Designing a minibinder for an N-acetyltransferase domain-containing protein

How can a small protein grip a surface that is partly greasy and partly charged? This site on an N-acetyltransferase domain-containing protein is mostly helical, with nonpolar side chains lying among arginines, glutamates and a lysine. A binder must cover the nonpolar surface while leaving those charges with partners or with water. All structures and binding effects here come from computation rather than measurement.

Target sequence: MSLTFTLDPAVTPALRDGILGLWADVSNAGGSVGFVPPVTAEDIRPELVKHLVGMAEGRTRLLVGHDASGAVAATAFFSFNTHRLMKHWAWLYTVMVHPRHQGRGYGRDLLAAAEEAARRFDGIEAIRLTCRGGNGLERFYGSSGYKEVGRVPGAIRVAPGDDRDDVFMLLPLG

Starting binder, 75 residues: ESEEEKRLKLFLEVIGIAADFIIEAKKNGNEKAVEKLKIELKKIVKHLGKKSTFKDIYEKLKEAVEEFLEKLDKQ

Structure prediction before any mutation:
């Protein structure tokens, strides 16, 4: 079975609740999506609203993957730069696949859908993201064509005595 | 429907969503979520004040959000 991807779906109550549930489940399963467990959907709501504001301002695009049941199973957010010298590339944030769907290649499908969407954005020549080093994320993004272009050693403290690199990955769209 | 009309509709939707989330967070005593959501509403108000198309609608939305935040603080 495969996910169905939609760019910029209508933000219905079902969609926002689905995204919040996905985000909470990914976070509580140990995913690097901006929260330290335990976290509730209510704790995540302000960050979702921040992204929705970005969409309303035209700075953010939302890619959603639905499973066969119609449940939200995956997300990725694009963020465009406002700086005039950086308008040729976009950030990819909050790349998530629900834990119940992991191990089925859906992460690669999400990144393929994100690349396809980004190739249709006017003036965008690359996708850029950061990820924590040491959890296999470099290899995950690398298998989809992203290249490591830098890292800041020990920049992310996930716990006392556990510092992780902040790894910068780039996908050229040319 | 113009691109600015589409963005206005999105702003209206996001304001409603944020207000609903604030009301629920306040009922639950989640002061941290309330403050973070108030920050996002204030950003929306600041952005609306910079638009020249739909100026009258944006002014009314700005006033409505400010009134909501004021009433919220009096609870």
């Amino acid at each position: 079975m495969s996910l169905t991807f939609t760019l910029d779906p209508a933000v219905t109550p079902a969609l926002r609740d689905g995204i919040l549930g996905l985000w909470a489940d990914v976070s509580n399963a140990g995913g690097s999506v901006g929260f330290v467990p335990p976290v509730t959907a209510e704790d995540i709501r302000p960050e979702l609203v921040k992204h929705l504001v970005g969409m309303a301002e035209g700075r953010t695009r939302l890619l959603v993957g639905h499973d066969a049941s119609g449940a939200v199973a995956a997300t990725a957010f694009f963020s465009f730069n406002t700086h005039r010298l950086m308008k040729h590339w976009a950030w990819l944030y909050t790349v998530m696949v629900h834990p119940r769907h992991q191990g089925r290649g859906y992460g690669r499908d999400l990144l393929a859908a994100a690349e396809e969407a980004a190739r249709r954005f006017d003036g965008i020549e690359a996708i850029r993201l950061t990820c924590r080093g040491g959890n296999g994320l470099e290899r995950f993004y690398g298998s989809s064509g992203y290249k490591e272009v830098g890292r800041v050693p020990g920049a992310i403290r996930v716990a006392p005595g556990d510092d992780r690199d902040d790894v910068f990955m780039l996908l050229p769209l040319g | 429907e113009s691109e600015e009309e589409k963005r206005l509709k999105l702003f209206l939707e996001v304001i409603g969503i944020a207000a609903d989330f604030i009301i629920e967070a306040k009922k639950n005593g989640n002061e941290k979520a309330v403050e973070k959501l108030k920050i996002e509403l204030k950003k929306i108000v600041k952005h609306l004040g910079k638009k020249s198309t739909f100026k009258d609608i944006y002014e009314k939305l700005k006033e409505a959000v400010e009134e909501f935040l004021e009433k919220l603080d009096k609870q």

The binder presents two helices to the site. Each variant is made from, and compared with, the parent, meaning the leading design so far.

Problem: What does F21M do in the binder's first helix?

Solution: The modelled interface deteriorates sharply. F21 lies against target R16, R45 and V49, whereas methionine reaches only R45. Binder A18 also loses its packing on target V49, and binder N28 on target E42. A broad, rigid ring probably fills this space better than a flexible chain.

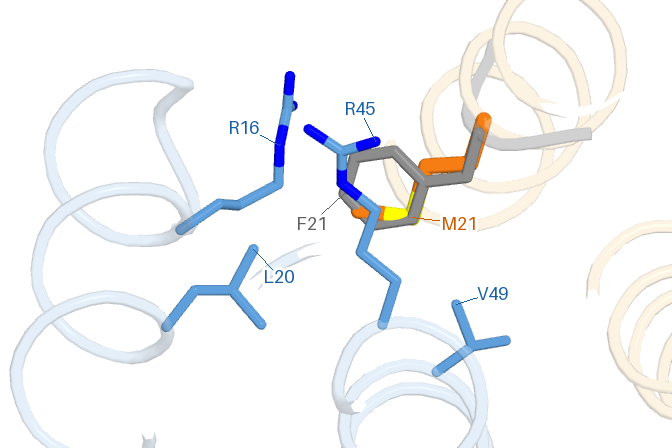
F21M, with the old side chain gray, the new one orange, and target R16, L20, R45 and V49 blue. Here and below, any dashes link polar atoms that lie close in one sampled model; the description keeps to bonds found in a majority of the models.

Problem: What follows from lengthening a first-helix acid with D20E?

Solution: The modelled interface holds level, and the parent stays. Aspartate only grazes target R16, while glutamate forms a salt bridge with it. The attraction may do little more than repay the cost of displacing water.

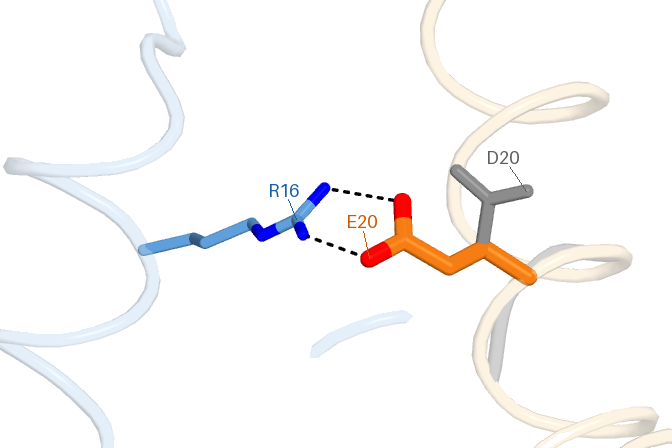
D20E beside target R16.

Problem: How do F11I, E24W, K36M and L37E fare together?

Solution: The modelled interface deteriorates severely, and the binder cannot be placed reliably. In the parent, F11 rests on target A56 and E57, E24 pairs with target R45, and K36 and L37 meet target P46, with L37 also covering target V49. Putting a charge at that nonpolar spot is a plausible cause, but no mutation is isolated.

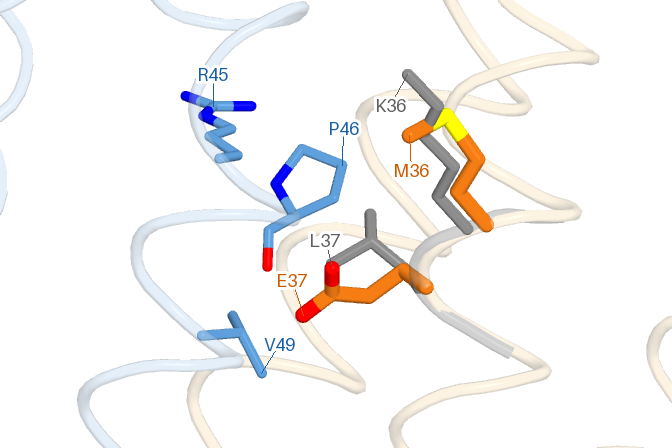
L37E and K36M laid onto the parent's pose, near target R45, P46 and V49.

Problem: What is the effect of L10M, early in the first helix?

Solution: There is little change in the modelled interface, so the parent is retained. Leucine touches target A56, and methionine adds L52 and M55. Either nonpolar side chain appears to serve, despite their different reach.

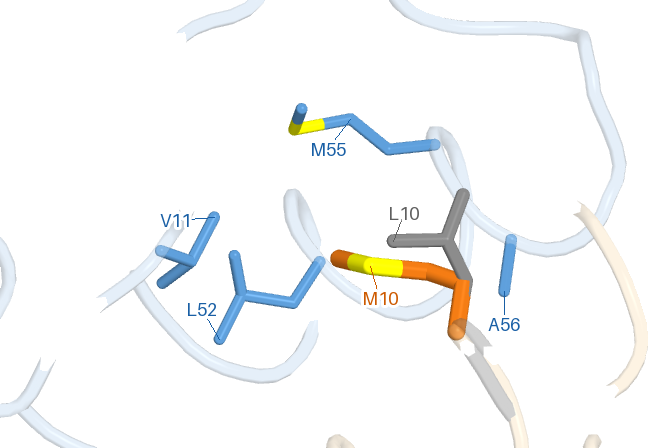
L10M with target V11, L52, M55 and A56.

Problem: What happens one turn earlier with R7H?

Solution: The modelled interface is about as good as before, and the mutation is not kept. Arginine's hydrogen bond to the backbone of target E57 gives way to histidine packing against target A56 and G58, apparently an even trade.

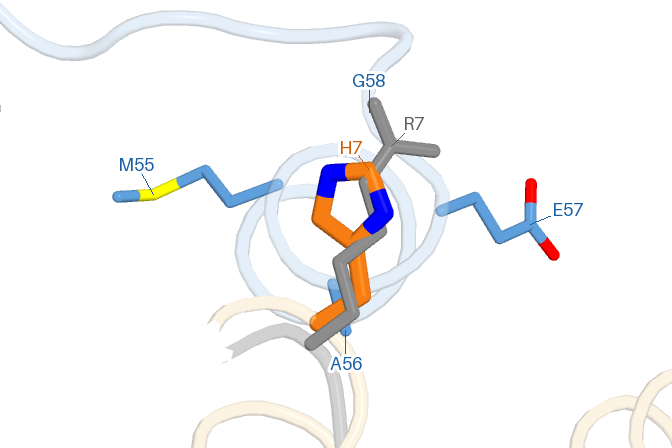
R7H with target M55, A56, E57 and G58.

Problem: How does the first helix respond to E24A?

Solution: The modelled interface scarcely changes, and the parent stands. The salt bridge to target R45 disappears, leaving alanine just brushing target E42 and R45. That charge pair seems to contribute little.

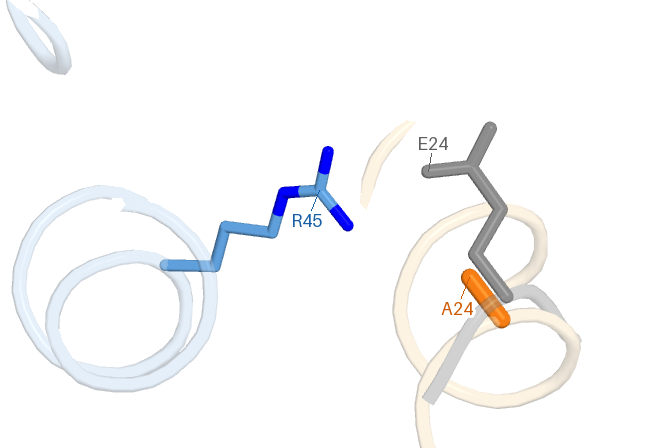
E24A beside target R45.

Problem: What does H47S do in the second helix?

Solution: The modelled interface improves, and this variant becomes the parent. Histidine both packs against and hydrogen-bonds to target E57, while serine keeps only the packing in this model. A small polar residue may sit more easily beside the glutamate, though the contacts alone do not explain the gain.

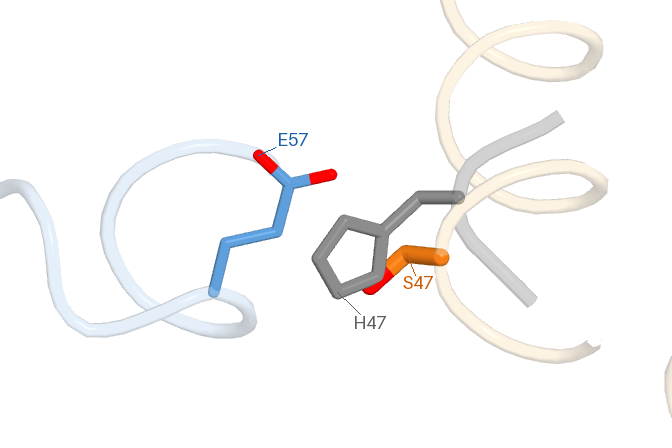
H47S beside target E57.

Problem: What comes of exchanging charge for a nonpolar side chain with E13L, in the first helix?

Solution: The modelled interface deteriorates greatly. Glutamate hardly reaches target V11, whereas leucine packs on V11, L52, M55 and A56, but with the binder in a different pose. The new contacts may come at the expense of the overall fit.

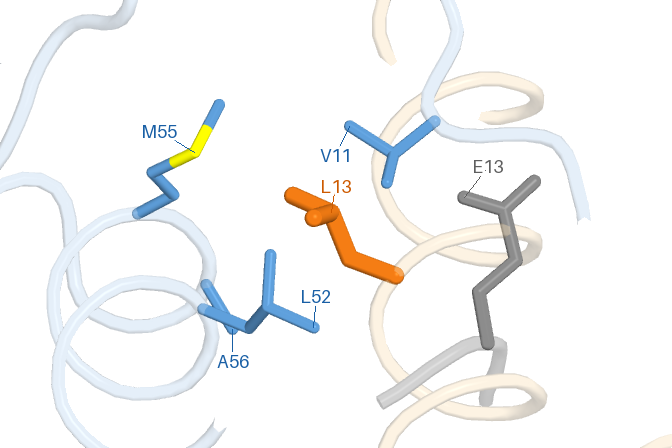
E13L with target V11, L52, M55 and A56.

Problem: What does shortening a second-helix side chain with L37V do?

Solution: A large deterioration of the modelled interface follows. Leucine spans target P46 and V49, but valine reaches only P46. Binder F21 also exchanges V49 for P46, and binder N28 loses its hydrogen bond and packing with target E42. Leucine's length seems to keep neighbouring contacts aligned.

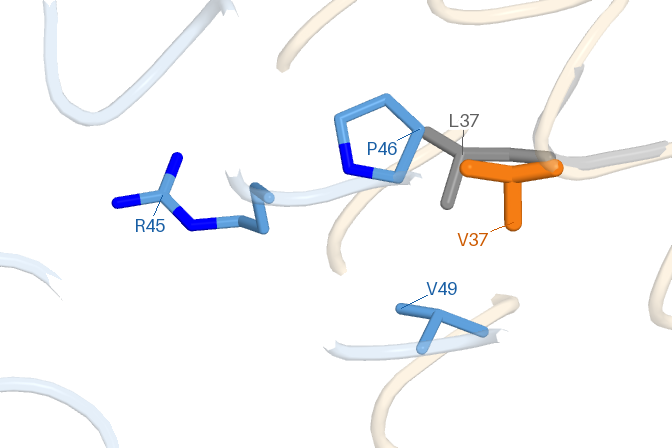
L37V with target R45, P46 and V49.

Problem: What results from combining R7N, E13L, K36D and S47H?

Solution: The modelled interface deteriorates. In this parent R7 hydrogen-bonds to the backbone of target A56, which asparagine only skims. L13 packs on target V11, D36 and H47 retain target P46 and E57 respectively, and binder V14 loses target V53. Both L13 and H47 fare worse than their alternatives in single comparisons, but their shares here are unknown.

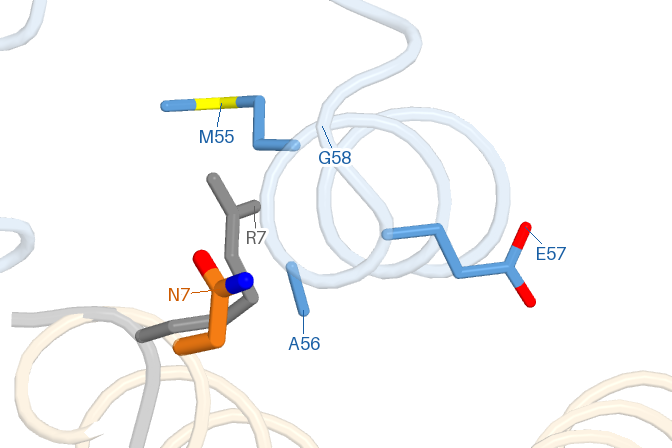
R7N with target M55, A56, E57 and G58.

Problem: How does the first helix take R7L, L10M, F21M and E24Q together?

Solution: The modelled interface deteriorates drastically, with no trustworthy pose to inspect. The mutations remove R7's capacity to bond to the target backbone, alter the side chain against target M55 and A56, replace the ring at 21 and neutralize the partner of target R45. F21M is a suspect because it is damaging alone, although the others may contribute.

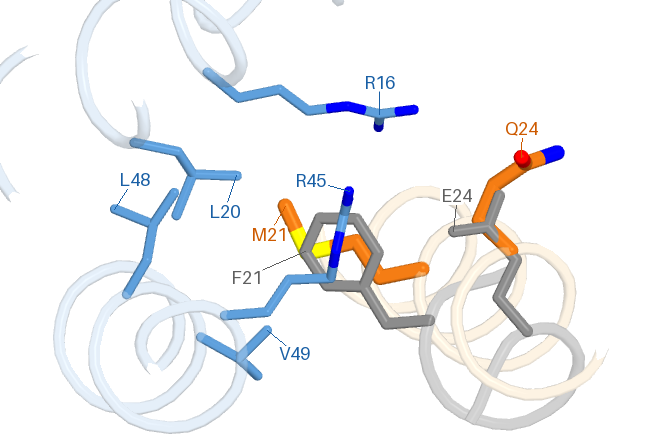
F21M and E24Q with target R16, L20, R45, L48 and V49.

Problem: What is the consequence of A18T, midway along the first helix?

Solution: The modelled interface deteriorates. In this parent alanine makes only glancing contact with target V49. Threonine packs against it, and binder R7 gains a hydrogen bond to the backbone of target E57. Despite those additions, a branched, polar side chain may be awkward beside valine, and it suits a helix less well than alanine.

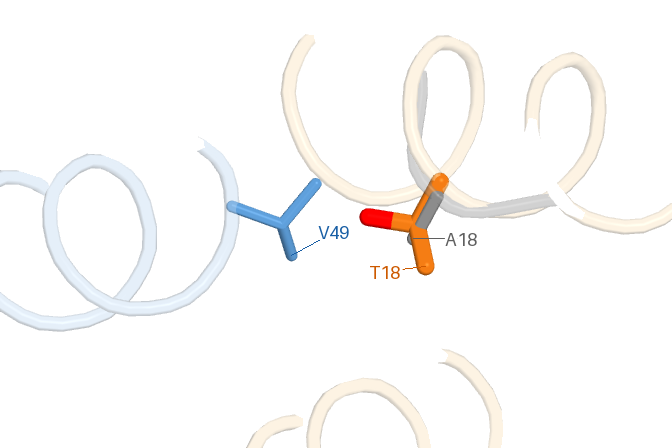
A18T beside target V49.

Problem: What does neutralizing a second-helix acid with E40Q do?

Solution: Here the modelled interface deteriorates. Both side chains lie against target V49 and K50, and binder R7 again gains the bond to target E57's backbone. Packing does not explain the result, but lost attraction to the positive K50 might, even though no salt bridge is seen.

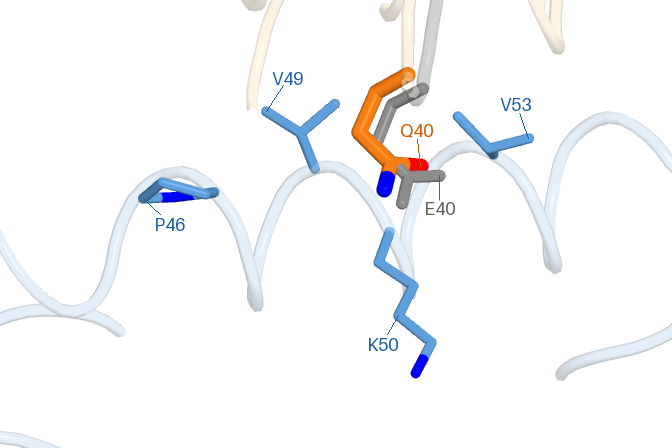
E40Q with target P46, V49, K50 and V53.

Problem: How do F11Y, K36Q, I44V and the loop mutation T53A perform as a set?

Solution: The modelled interface improves, and all four pass into the new parent. Binder positions 11, 36 and 44 keep their respective contacts with target A56, P46 and V53, while binder position 53 has no lasting target contact before or after. Binder E13 now packs on target V11, and binder F21 gains target L20. The helices may settle more snugly, but no single mutation can be credited.

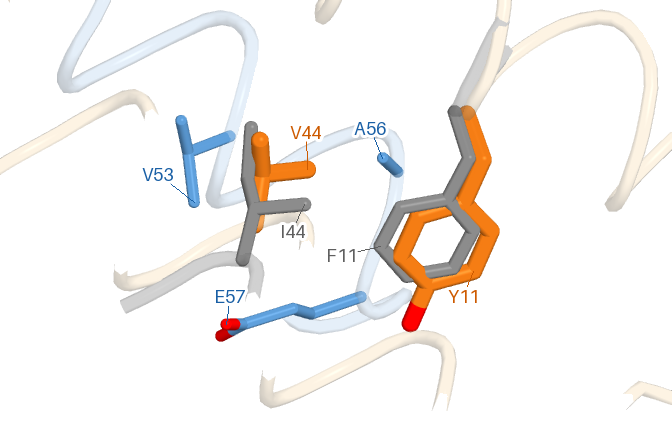
F11Y and I44V with target V53, A56 and E57.

Problem: What does K43R do in the second helix?

Solution: The modelled interface stays much the same, so the parent remains. Lysine only brushes target E57. Arginine forms a salt bridge with it and packs on target V53, but also approaches the like charge of target R59. Binder S47 loses the hydrogen bond it makes to E57 in this parent, so gains and losses may cancel.

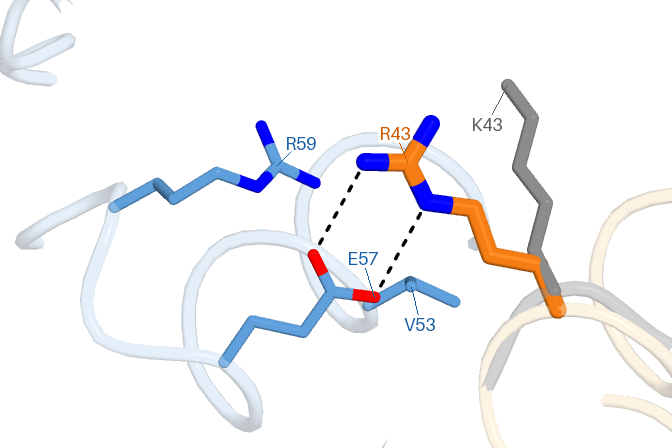
K43R with target V53, E57 and R59.

The best design overall carries H47S, F11Y, K36Q, I44V and T53A. Its modelled interface improves on the starting one and is predicted with confidence.

Final binder: ESEEEKRLKLYLEVIGIAADFIIEAKKNGNEKAVEQLKIELKKVVKSLGKKSAFKDIYEKLKEAVEEFLEKLDKQ

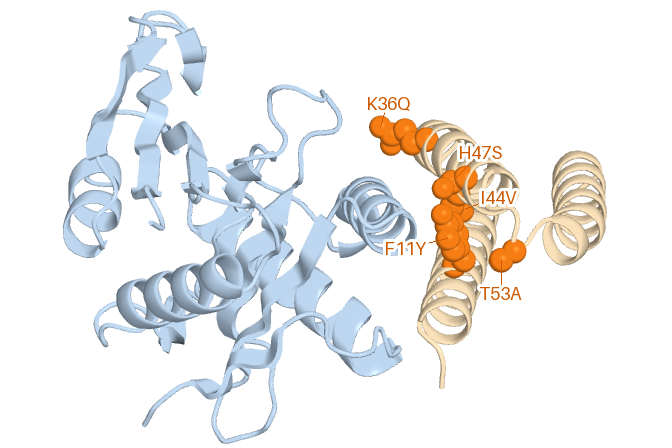
The final complex, with the target pale blue, the binder pale orange and side chains that differ from the start as orange spheres.

What, then, does this target want? The predictions favor a well-fitted nonpolar centre, with the aromatic F21 against target R16, L20, R45 and V49, the full length of L37 across target P46 and V49, and a small alanine at binder position 18. Binder L10, Y11, V14, I17 and V44 extend the packing over target L52, V53, M55 and A56, though most are not tested singly.

Around that centre, the predictions favor an acid at binder position 40 near target K50, serine over histidine at 47 beside target E57, and glutamate over leucine at 13. Binder N28 bonds to target E42, a contact that weakens in both the F21M and L37V variants. Binder positions 7, 10, 20, 24 and 43 tolerate the single mutations tried. Avoid trading away the ring at 21, shortening 37 or putting threonine at 18, and do not assume that an extra contact or salt bridge means stronger predicted binding.